The target is a non-canonical purine NTP pyrophosphatase from Bacillota.

Target sequence: MDVLIGTTNPSKVQMFERMLQGHGLTFLTLGDLGVFQEPQETGATPEENARIKAAFYGRIHPRVICNDSGLYFAALSLDDPRQPGLHVRTPRGVRLDDEQMIAYYAALARSLGGRARALYLNGYAVCREGRVFSLAENDLTDETGSFDMVDRPSPQRHPGWPLDSLSIDRRTGAYFTDDAAEEAVSEAERLEAQARRARLVRFLETSLGL

Starting minibinder: MKELFEEALRLYFEYEDAEEEGMTLKEFIEKNIKDKELRIMFRSHVRFDPNDPIQEFYENYVQ

This is the structural model for those sequences.
Amino acid sequence: MDVLIGTTNPSKVQMFERMLQGHGLTFLTLGDLGVFQEPQETGATPEENARIKAAFYGRIHPRVICNDSGLYFAALSLDDPRQPGLHVRTPRGVRLDDEQMIAYYAALARSLGGRARALYLNGYAVCREGRVFSLAENDLTDETGSFDMVDRPSPQRHPGWPLDSLSIDRRTGAYFTDDAAEEAVSEAERLEAQARRARLVRFLETSLGL
Amino acid sequence: MKELFEEALRLYFEYEDAEEEGMTLKEFIEKNIKDKELRIMFRSHVRFDPNDPIQEFYENYVQ
């Protein structure tokens, strides 16, 4: 059984392959099918965009997996114009470099009181023989997946990861640029991550008819 | 840079296996990851779990 993965992110491709190993599946990429056309991502949420992509590629392949993600502040409604959403690097319609990103998001965090809970929202979709199924992995209430963004940048820089200089691990209080932030995962957080992964796997298996 | 990204991804999946068997993130890092750049990339996979930051990094620095 062939399944098309409608993403260019190699981490996501390998993750789907790993999640679904043992079903005798062959995974195809867009490149394998010679597909270079991409749908406009006009949805307001990652789940809506994943559905749009799955439906689009589902016209040319009978089994498709797609996903999308975006950055959201928990204190804002999903449709608040201050939400970065799907435009993390392009919040003003043009691409920001690392230092411009830090300046922009520090100002945004200041407008929210100087420290604001933030998280990535994820959407997944399957198209199977023209039917679209979707999953919102999490929502704004997801404390486990959250970090804080602050208005005072650390002087440390991780090139390619500009928001690490503004992001605080909610358990330790350390910037993501501080090595100490890498050490703390509670058993409860670990179990919730495992449950979230299991829910995603069940969604994929059910939607694909496995 | 590509090689470093790919190694970090491989370590991420090894950590998922080790974590399932009870190893903590701290223990895994101390045992397996000495290079600072590798640790940053690995930690990003653990922290963001193939979200936009991973895609952004790949597009800007690996390709």

None of these binders has been made or tested, so every structure and outcome here is a computed prediction.

Start with S44N, in the binder's third helix, where Ser44 rests against the target's Trp161. Taken on its own, it appears to favor binding in the prediction. Asn44 keeps the tryptophan contact and adds a hydrogen bond to the target's Asp164, probably because the longer amide reaches a partner serine could not. This mutant becomes the incumbent, the design to beat.

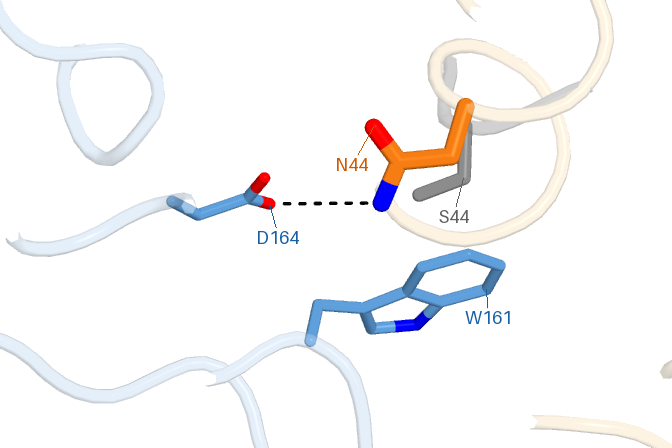
S44N beside Trp161 and Asp164, with the old side chain in gray, the new one in orange and target residues in blue. Each close-up shows one of several predicted models, with close polar atoms joined by dashes; only those that persist from model to model count as bonds in the text.

F48L, in the same helix, replaces a ring lying against the target's Tyr120 and Phe176. Following this mutation, predicted binding is sharply reduced. Leu48 keeps Phe176 but trades Tyr120 for Phe147, and the binder repositions. This aromatic patch seems to need more than hydrophobicity, so Phe48 stays.

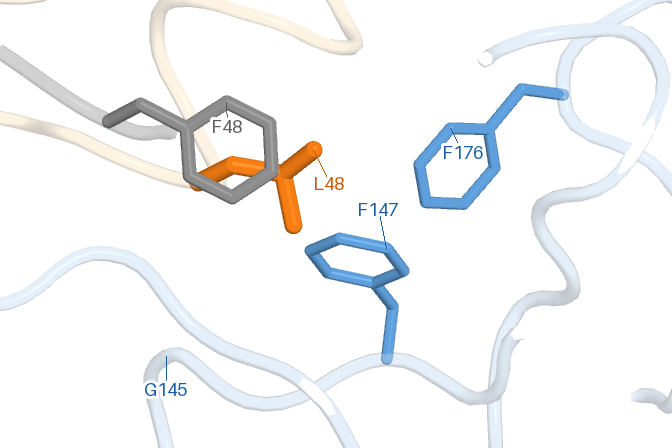
F48L near the target's Phe147 and Phe176, with the old binder overlaid on the new pose.

N60F, in the fourth helix, alters a residue hydrogen-bonded to the target's Arg95. When it is applied, contact with the target should weaken considerably. Phe60 lies against the target's Arg89 and Thr90 and bonds to Arg95 only through backbone. The binder moves, perhaps to fit a bulky ring against this polar loop, and Asn60 is retained.

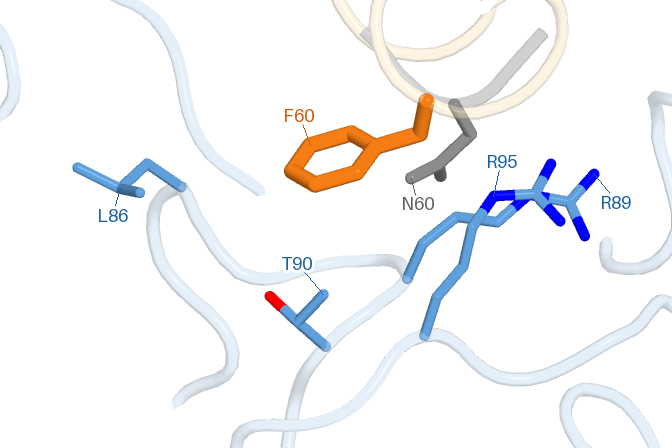
N60F near the target's Arg89, Thr90 and Arg95, with the old binder overlaid on the new pose.

E56L changes the fourth-helix glutamate that forms salt bridges with the target's Arg89 and Arg95. The thing to know is that it greatly weakens the modelled interaction. Leu56 turns to the target's Ser69, Gly70 and Tyr120, and the pose changes. That packing apparently cannot replace the charge pairing, and the incumbent stands.

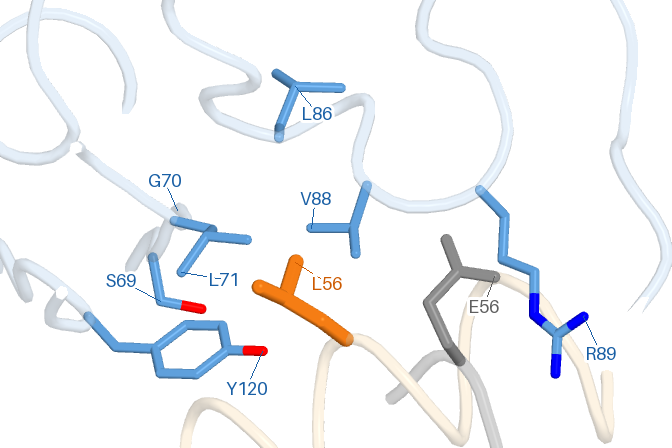
E56L among the target's Ser69, Gly70, Arg89 and Tyr120.

Next come F13L, L25I and F48L together. Phe13, in the first helix, covers the target's Gln14, Met15 and Arg18; Leu25, in the second, touches Glu183 and Val185; Phe48 meets Tyr120 and Phe176. This mutant's predicted affinity sinks far below the incumbent's. In a shifted pose, Leu13 loses Met15, Ile25 only grazes the target and Leu48 keeps just Tyr120. F48L was costly alone and could account for this, but all three are dropped.

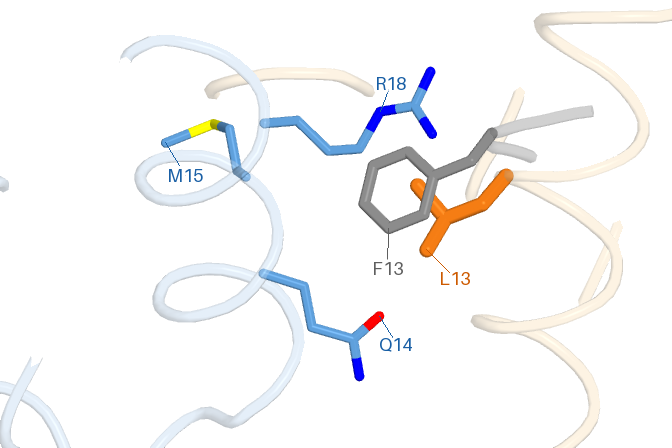
F13L beside the target's Gln14, Met15 and Arg18.

R47L and E56K change the third-helix arginine resting on the target's Phe176 and the glutamate paired with its Arg89 and Arg95. Together they appear to strongly disfavor computed binding, and neither is kept. No reliable binding arrangement emerges, so there are no new contacts to read. Lysine facing arginines suggests repulsion, though R47L may also contribute.

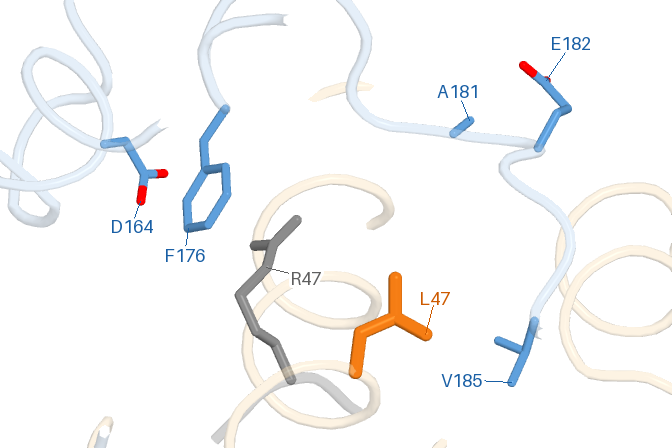
R47L with the target's Asp164, Phe176 and Glu182.

P50D and P53D replace two prolines: one in the loop before the fourth helix, touching the target's Met15, and one early in that helix, against Tyr120 and Trp161. Following the pair, predicted binding is reduced. Asp50 touches the target's Lys12 and Met15, while Asp53 keeps both aromatic neighbors and hydrogen-bonds to Tyr120. The contacts don't explain the decline, though partly burying new charges could. The incumbent is unchanged.

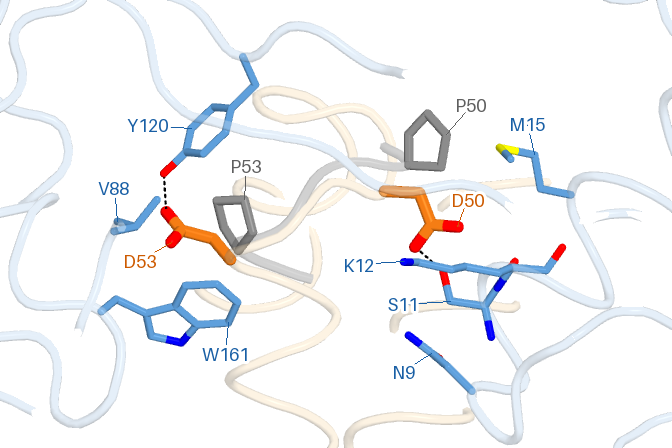
P50D and P53D near the target's Lys12, Met15, Tyr120 and Trp161.

Q55D concerns a fourth-helix glutamine that touches and hydrogen-bonds to the target's Asn9. With it applied, contact with the target is expected to strengthen. Asp55 preserves that bond and forms a salt bridge with the target's Lys12. Adding a complementary charge while keeping the existing partner is the likely benefit, and Q55D joins the incumbent.

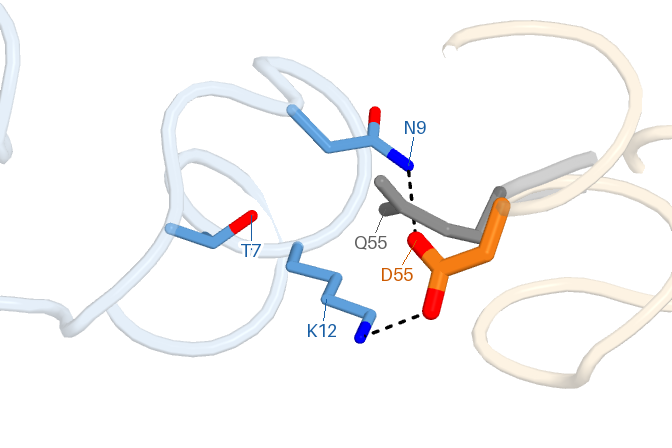
Q55D beside the target's Thr7, Asn9 and Lys12.

R47H, P53L and F57V arrive together. Arg47 leans on the target's Phe176, Pro53 on Tyr120 and Trp161, and Phe57, in the fourth helix, on Gly160 and Trp161. The combination greatly weakens the predicted interaction and is discarded. The binder settles differently, with His47 just brushing the target's Val185 and neither Leu53 nor Val57 holding a consistent contact. Lost aromatic packing is a plausible cause, but no single mutation can be blamed.

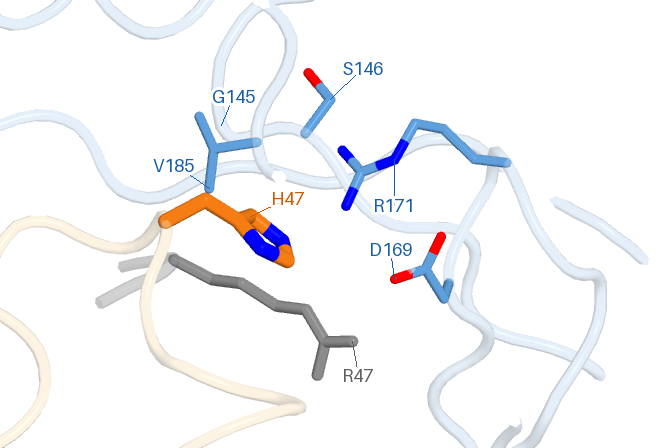
R47H near the target's Asp169, Arg171 and Val185, with the old binder overlaid on the new pose.

Now take P50G, N51K and E56D. Pro50 touches the target's Met15; its loop neighbor Asn51 contacts Ser69 and Tyr120 and hydrogen-bonds to Asn122; Glu56 pairs with Arg89 and Arg95. This mutant's computed affinity probably rises above the incumbent's, and all three carry forward. Gly50 makes only glancing contacts, Lys51 lies along the target's Tyr120 and Asn122, and Asp56 keeps both salt bridges. Glycine may let the loop settle more comfortably, but the contacts don't reveal which mutation helps.

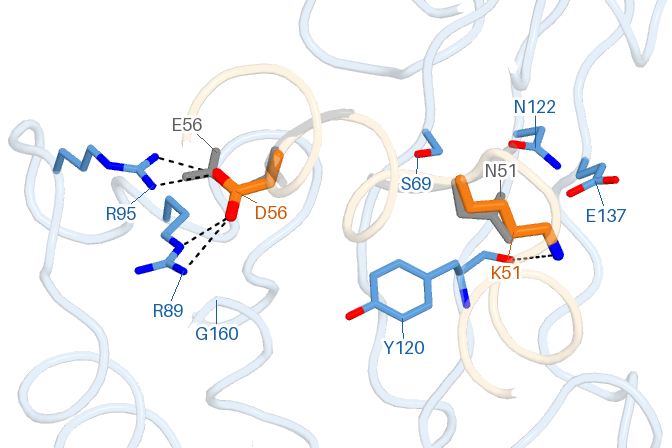
N51K and E56D among the target's Arg89, Arg95, Tyr120 and Asn122.

F13L, P53Y and D55Y alter residues that meet, respectively, the target's Gln14 and Arg18, its Tyr120 and Trp161, and its Asn9 and Lys12. Taken together, they appear to disfavor binding heavily in the model. Leu13 and Tyr53 keep those neighbors, with Tyr53 adding a backbone hydrogen bond to the target's Ser69. Tyr55 packs against Ser11, Lys12 and Met15 but gives up the hydrogen bond and salt bridge. That loss, or crowding by the new rings, may explain the displaced pose. None is adopted.

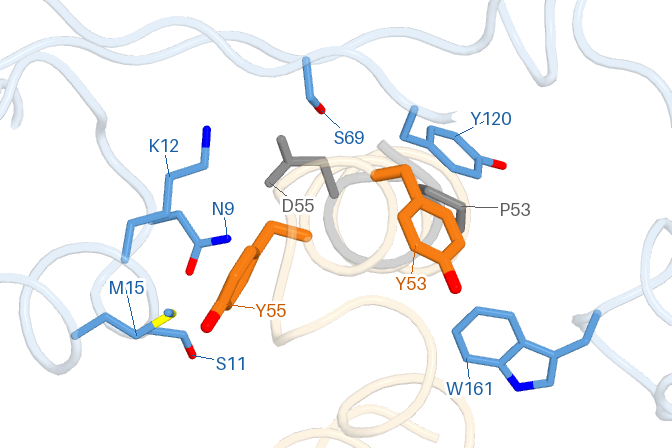
D55Y and P53Y near the target's Asn9, Lys12, Tyr120 and Trp161.

F57D swaps the ring covering the target's Gly160 and Trp161 for a carboxylate. Following it, predicted binding is much reduced. Asp57 hardly reaches the tryptophan, the binder moves, and its Asn44 loses both Trp161 and Asp164. A small charged group seems a poor cover for this flat, largely nonpolar surface, so Phe57 remains.

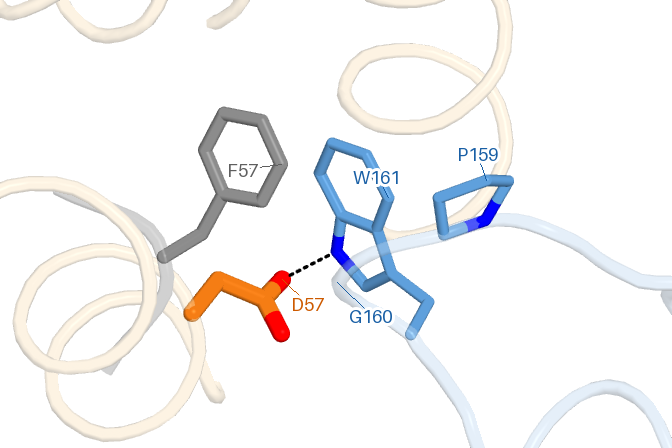
F57D beside the target's Pro159, Gly160 and Trp161.

L9M changes a first-helix leucine lying over the target's Pro10, Ser11 and Gln14. When it is applied, modelled binding should persist about unchanged. Met9 keeps Pro10 and Ser11 but lets go of Gln14. Either medium-sized hydrophobic side chain seems adequate here, and the incumbent keeps leucine.

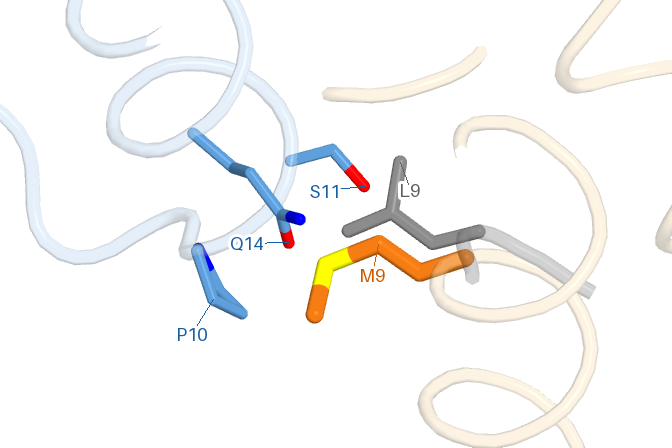
L9M against the target's Pro10, Ser11 and Gln14.

L25M, F48K and F57I form the next mutant. Leu25 now has no consistent partner, Phe48 touches the target's Tyr120, Trp161 and Phe176, and Phe57 covers Gly160 and Trp161. The thing to know about this set is that it greatly weakens the predicted interaction. In the altered pose, Met25 skims the target's Glu182, Lys48 keeps only Tyr120 and Ile57 only Trp161. Removing both rings is the likely trouble, consistent with the single mutants at those positions. The incumbent holds.

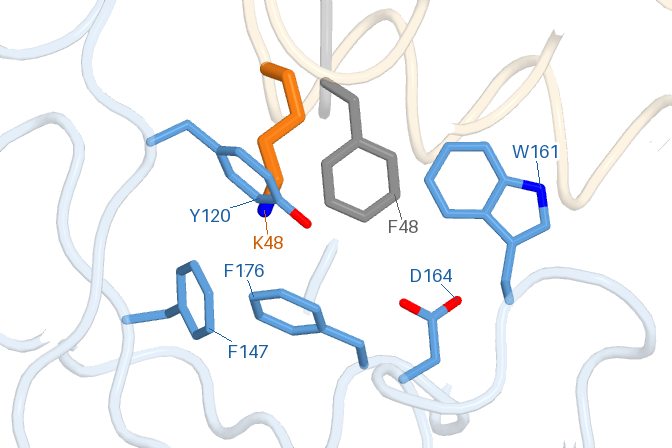
F48K among the target's Tyr120, Trp161 and Phe176.

Consider F13T, R43Y and I54W. Phe13 touches the target's Gln14 and Arg18; Arg43, in the third helix, bonds to the Asp178 backbone and pairs with Asp179; Ile54, in the fourth, touches Trp161. This mutant's predicted affinity probably stays level with the incumbent's, so it is not taken up. Thr13 hydrogen-bonds to the target's Gln14, Tyr43 loses the arginine's bonds, and Trp54 keeps Trp161 while hydrogen-bonding to Ser11. Gains and losses may cancel, or these positions may simply be tolerant.

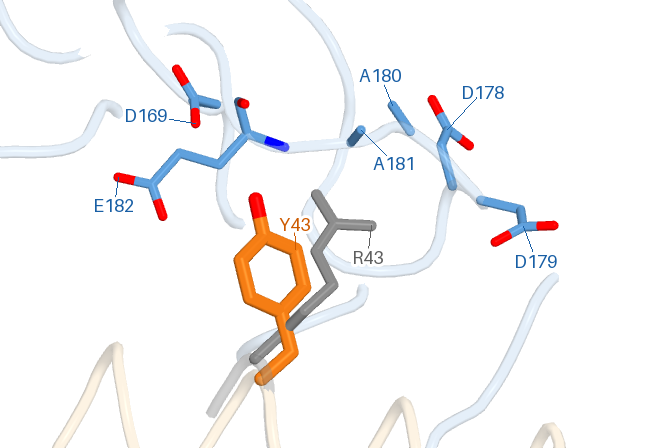
R43Y near the target's Asp178, Asp179 and Glu182.

K34E and D49M both fall in binder loops. Lys34 has no regular contact with the target, and Asp49 only brushes its Met15 and Arg197. Together they appear to favor predicted binding, and both enter the incumbent. Glu34 stays clear of the interface, whereas Met49 settles against the target's Ser11 and Met15. Nonpolar packing in place of a loosely engaged charge is the likelier explanation, although D49M is not tried alone.

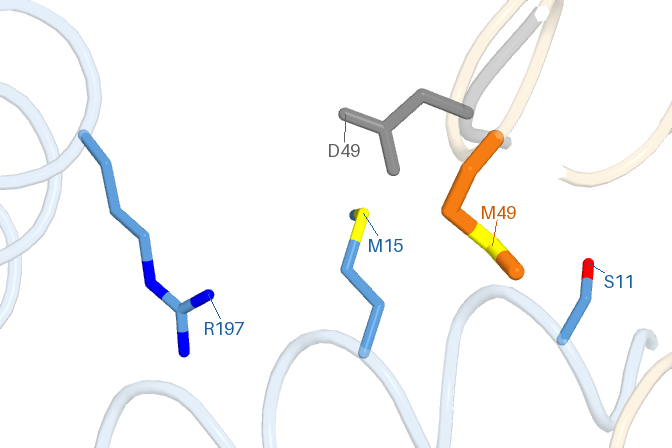
D49M beside the target's Ser11, Met15 and Arg197.

E19Y, F48M and D56W replace the first-helix glutamate paired with the target's Arg190, the ring against its Tyr120, Trp161 and Phe176, and the aspartate paired with its Arg89 and Arg95. Following these mutations, computed binding is sharply reduced. The binder repositions, with Tyr19 merely resting on Arg190, Met48 exchanging Trp161 for Phe147, and Trp56 turning to Val88, Tyr120 and Leu163. Lost salt bridges and the missing ring could each contribute, and the set is rejected.

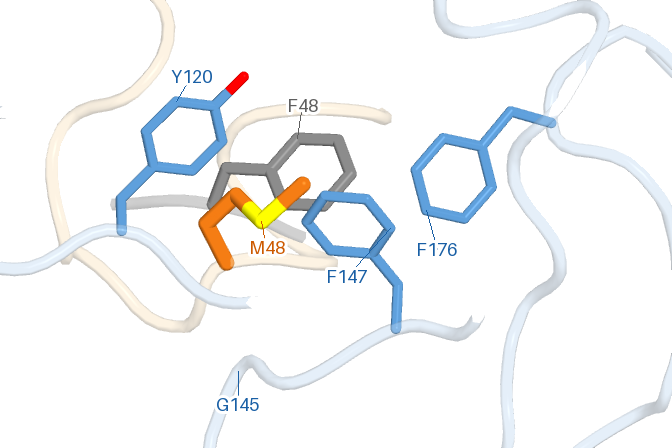
F48M near the target's Tyr120, Phe147 and Phe176, with the old binder overlaid on the new pose.

F13D puts an acid where the phenylalanine spans the target's Gln14, Met15 and Arg18. When it is applied, predicted binding should remain about the same. Asp13 gives up that packing for a salt bridge to Arg18, apparently an even trade, and the incumbent keeps Phe13.

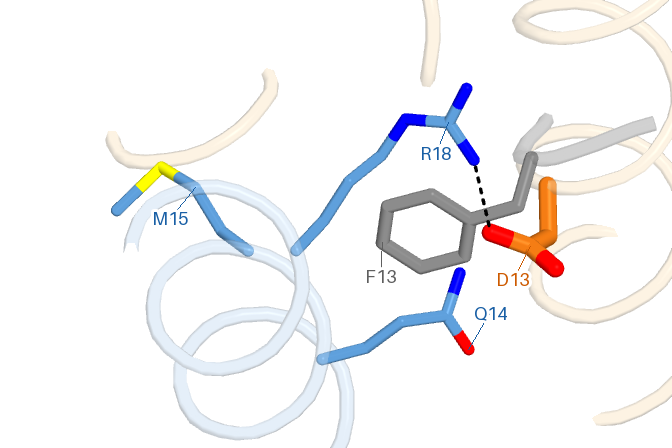
F13D beside the target's Gln14, Met15 and Arg18.

The best design overall carries K34E, S44N, D49M, P50G, N51K, Q55D and E56D. It is predicted to bind far better than the starting binder, with a confidently modelled interface.

Final sequence: MKELFEEALRLYFEYEDAEEEGMTLKEFIEKNIEDKELRIMFRNHVRFMGKDPIDDFYENYVQ

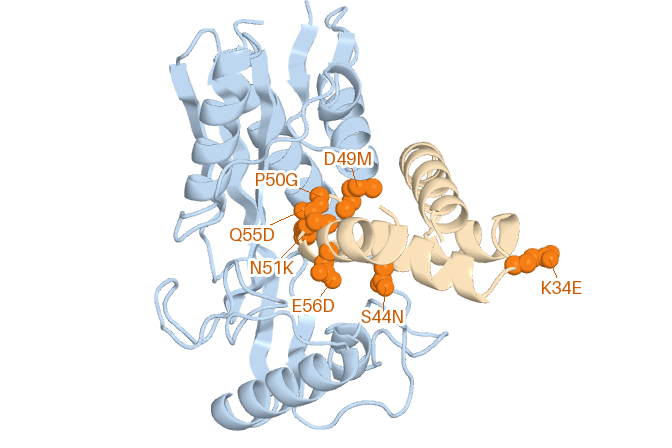
The final complex, with the target in pale blue, the binder in pale orange and the side chains that differ from the start as orange spheres.

So what does this target want? The predictions favor aromatic packing around its Tyr120, Trp161 and Phe176, supplied by the binder's Phe48 and Phe57 with Pro53 alongside. Every mutant that replaces either phenylalanine fares much worse, and those replacing Pro53 also decline, though always with other mutations present.

Around that core, the predictions favor well-matched polar groups on the binder: Asn44 for the target's Asp164, Asp55 for Asn9 and Lys12, an acid at 56 for Arg89 and Arg95, and asparagine over phenylalanine at 60. In the connecting loop they favor Met49 against the target's Met15, followed by Gly50 and Lys51, though these gains come only from combined mutations. In the final model, Gly50's backbone hydrogen-bonds to the target's Asn67 and Asn122.

The binder's positions 9 and 13 look more forgiving, accepting methionine and aspartate respectively. What the predictions argue against is giving up the core rings, replacing the acids at 55 and 56 with hydrophobic bulk, or pointing a positive charge at Arg89 and Arg95.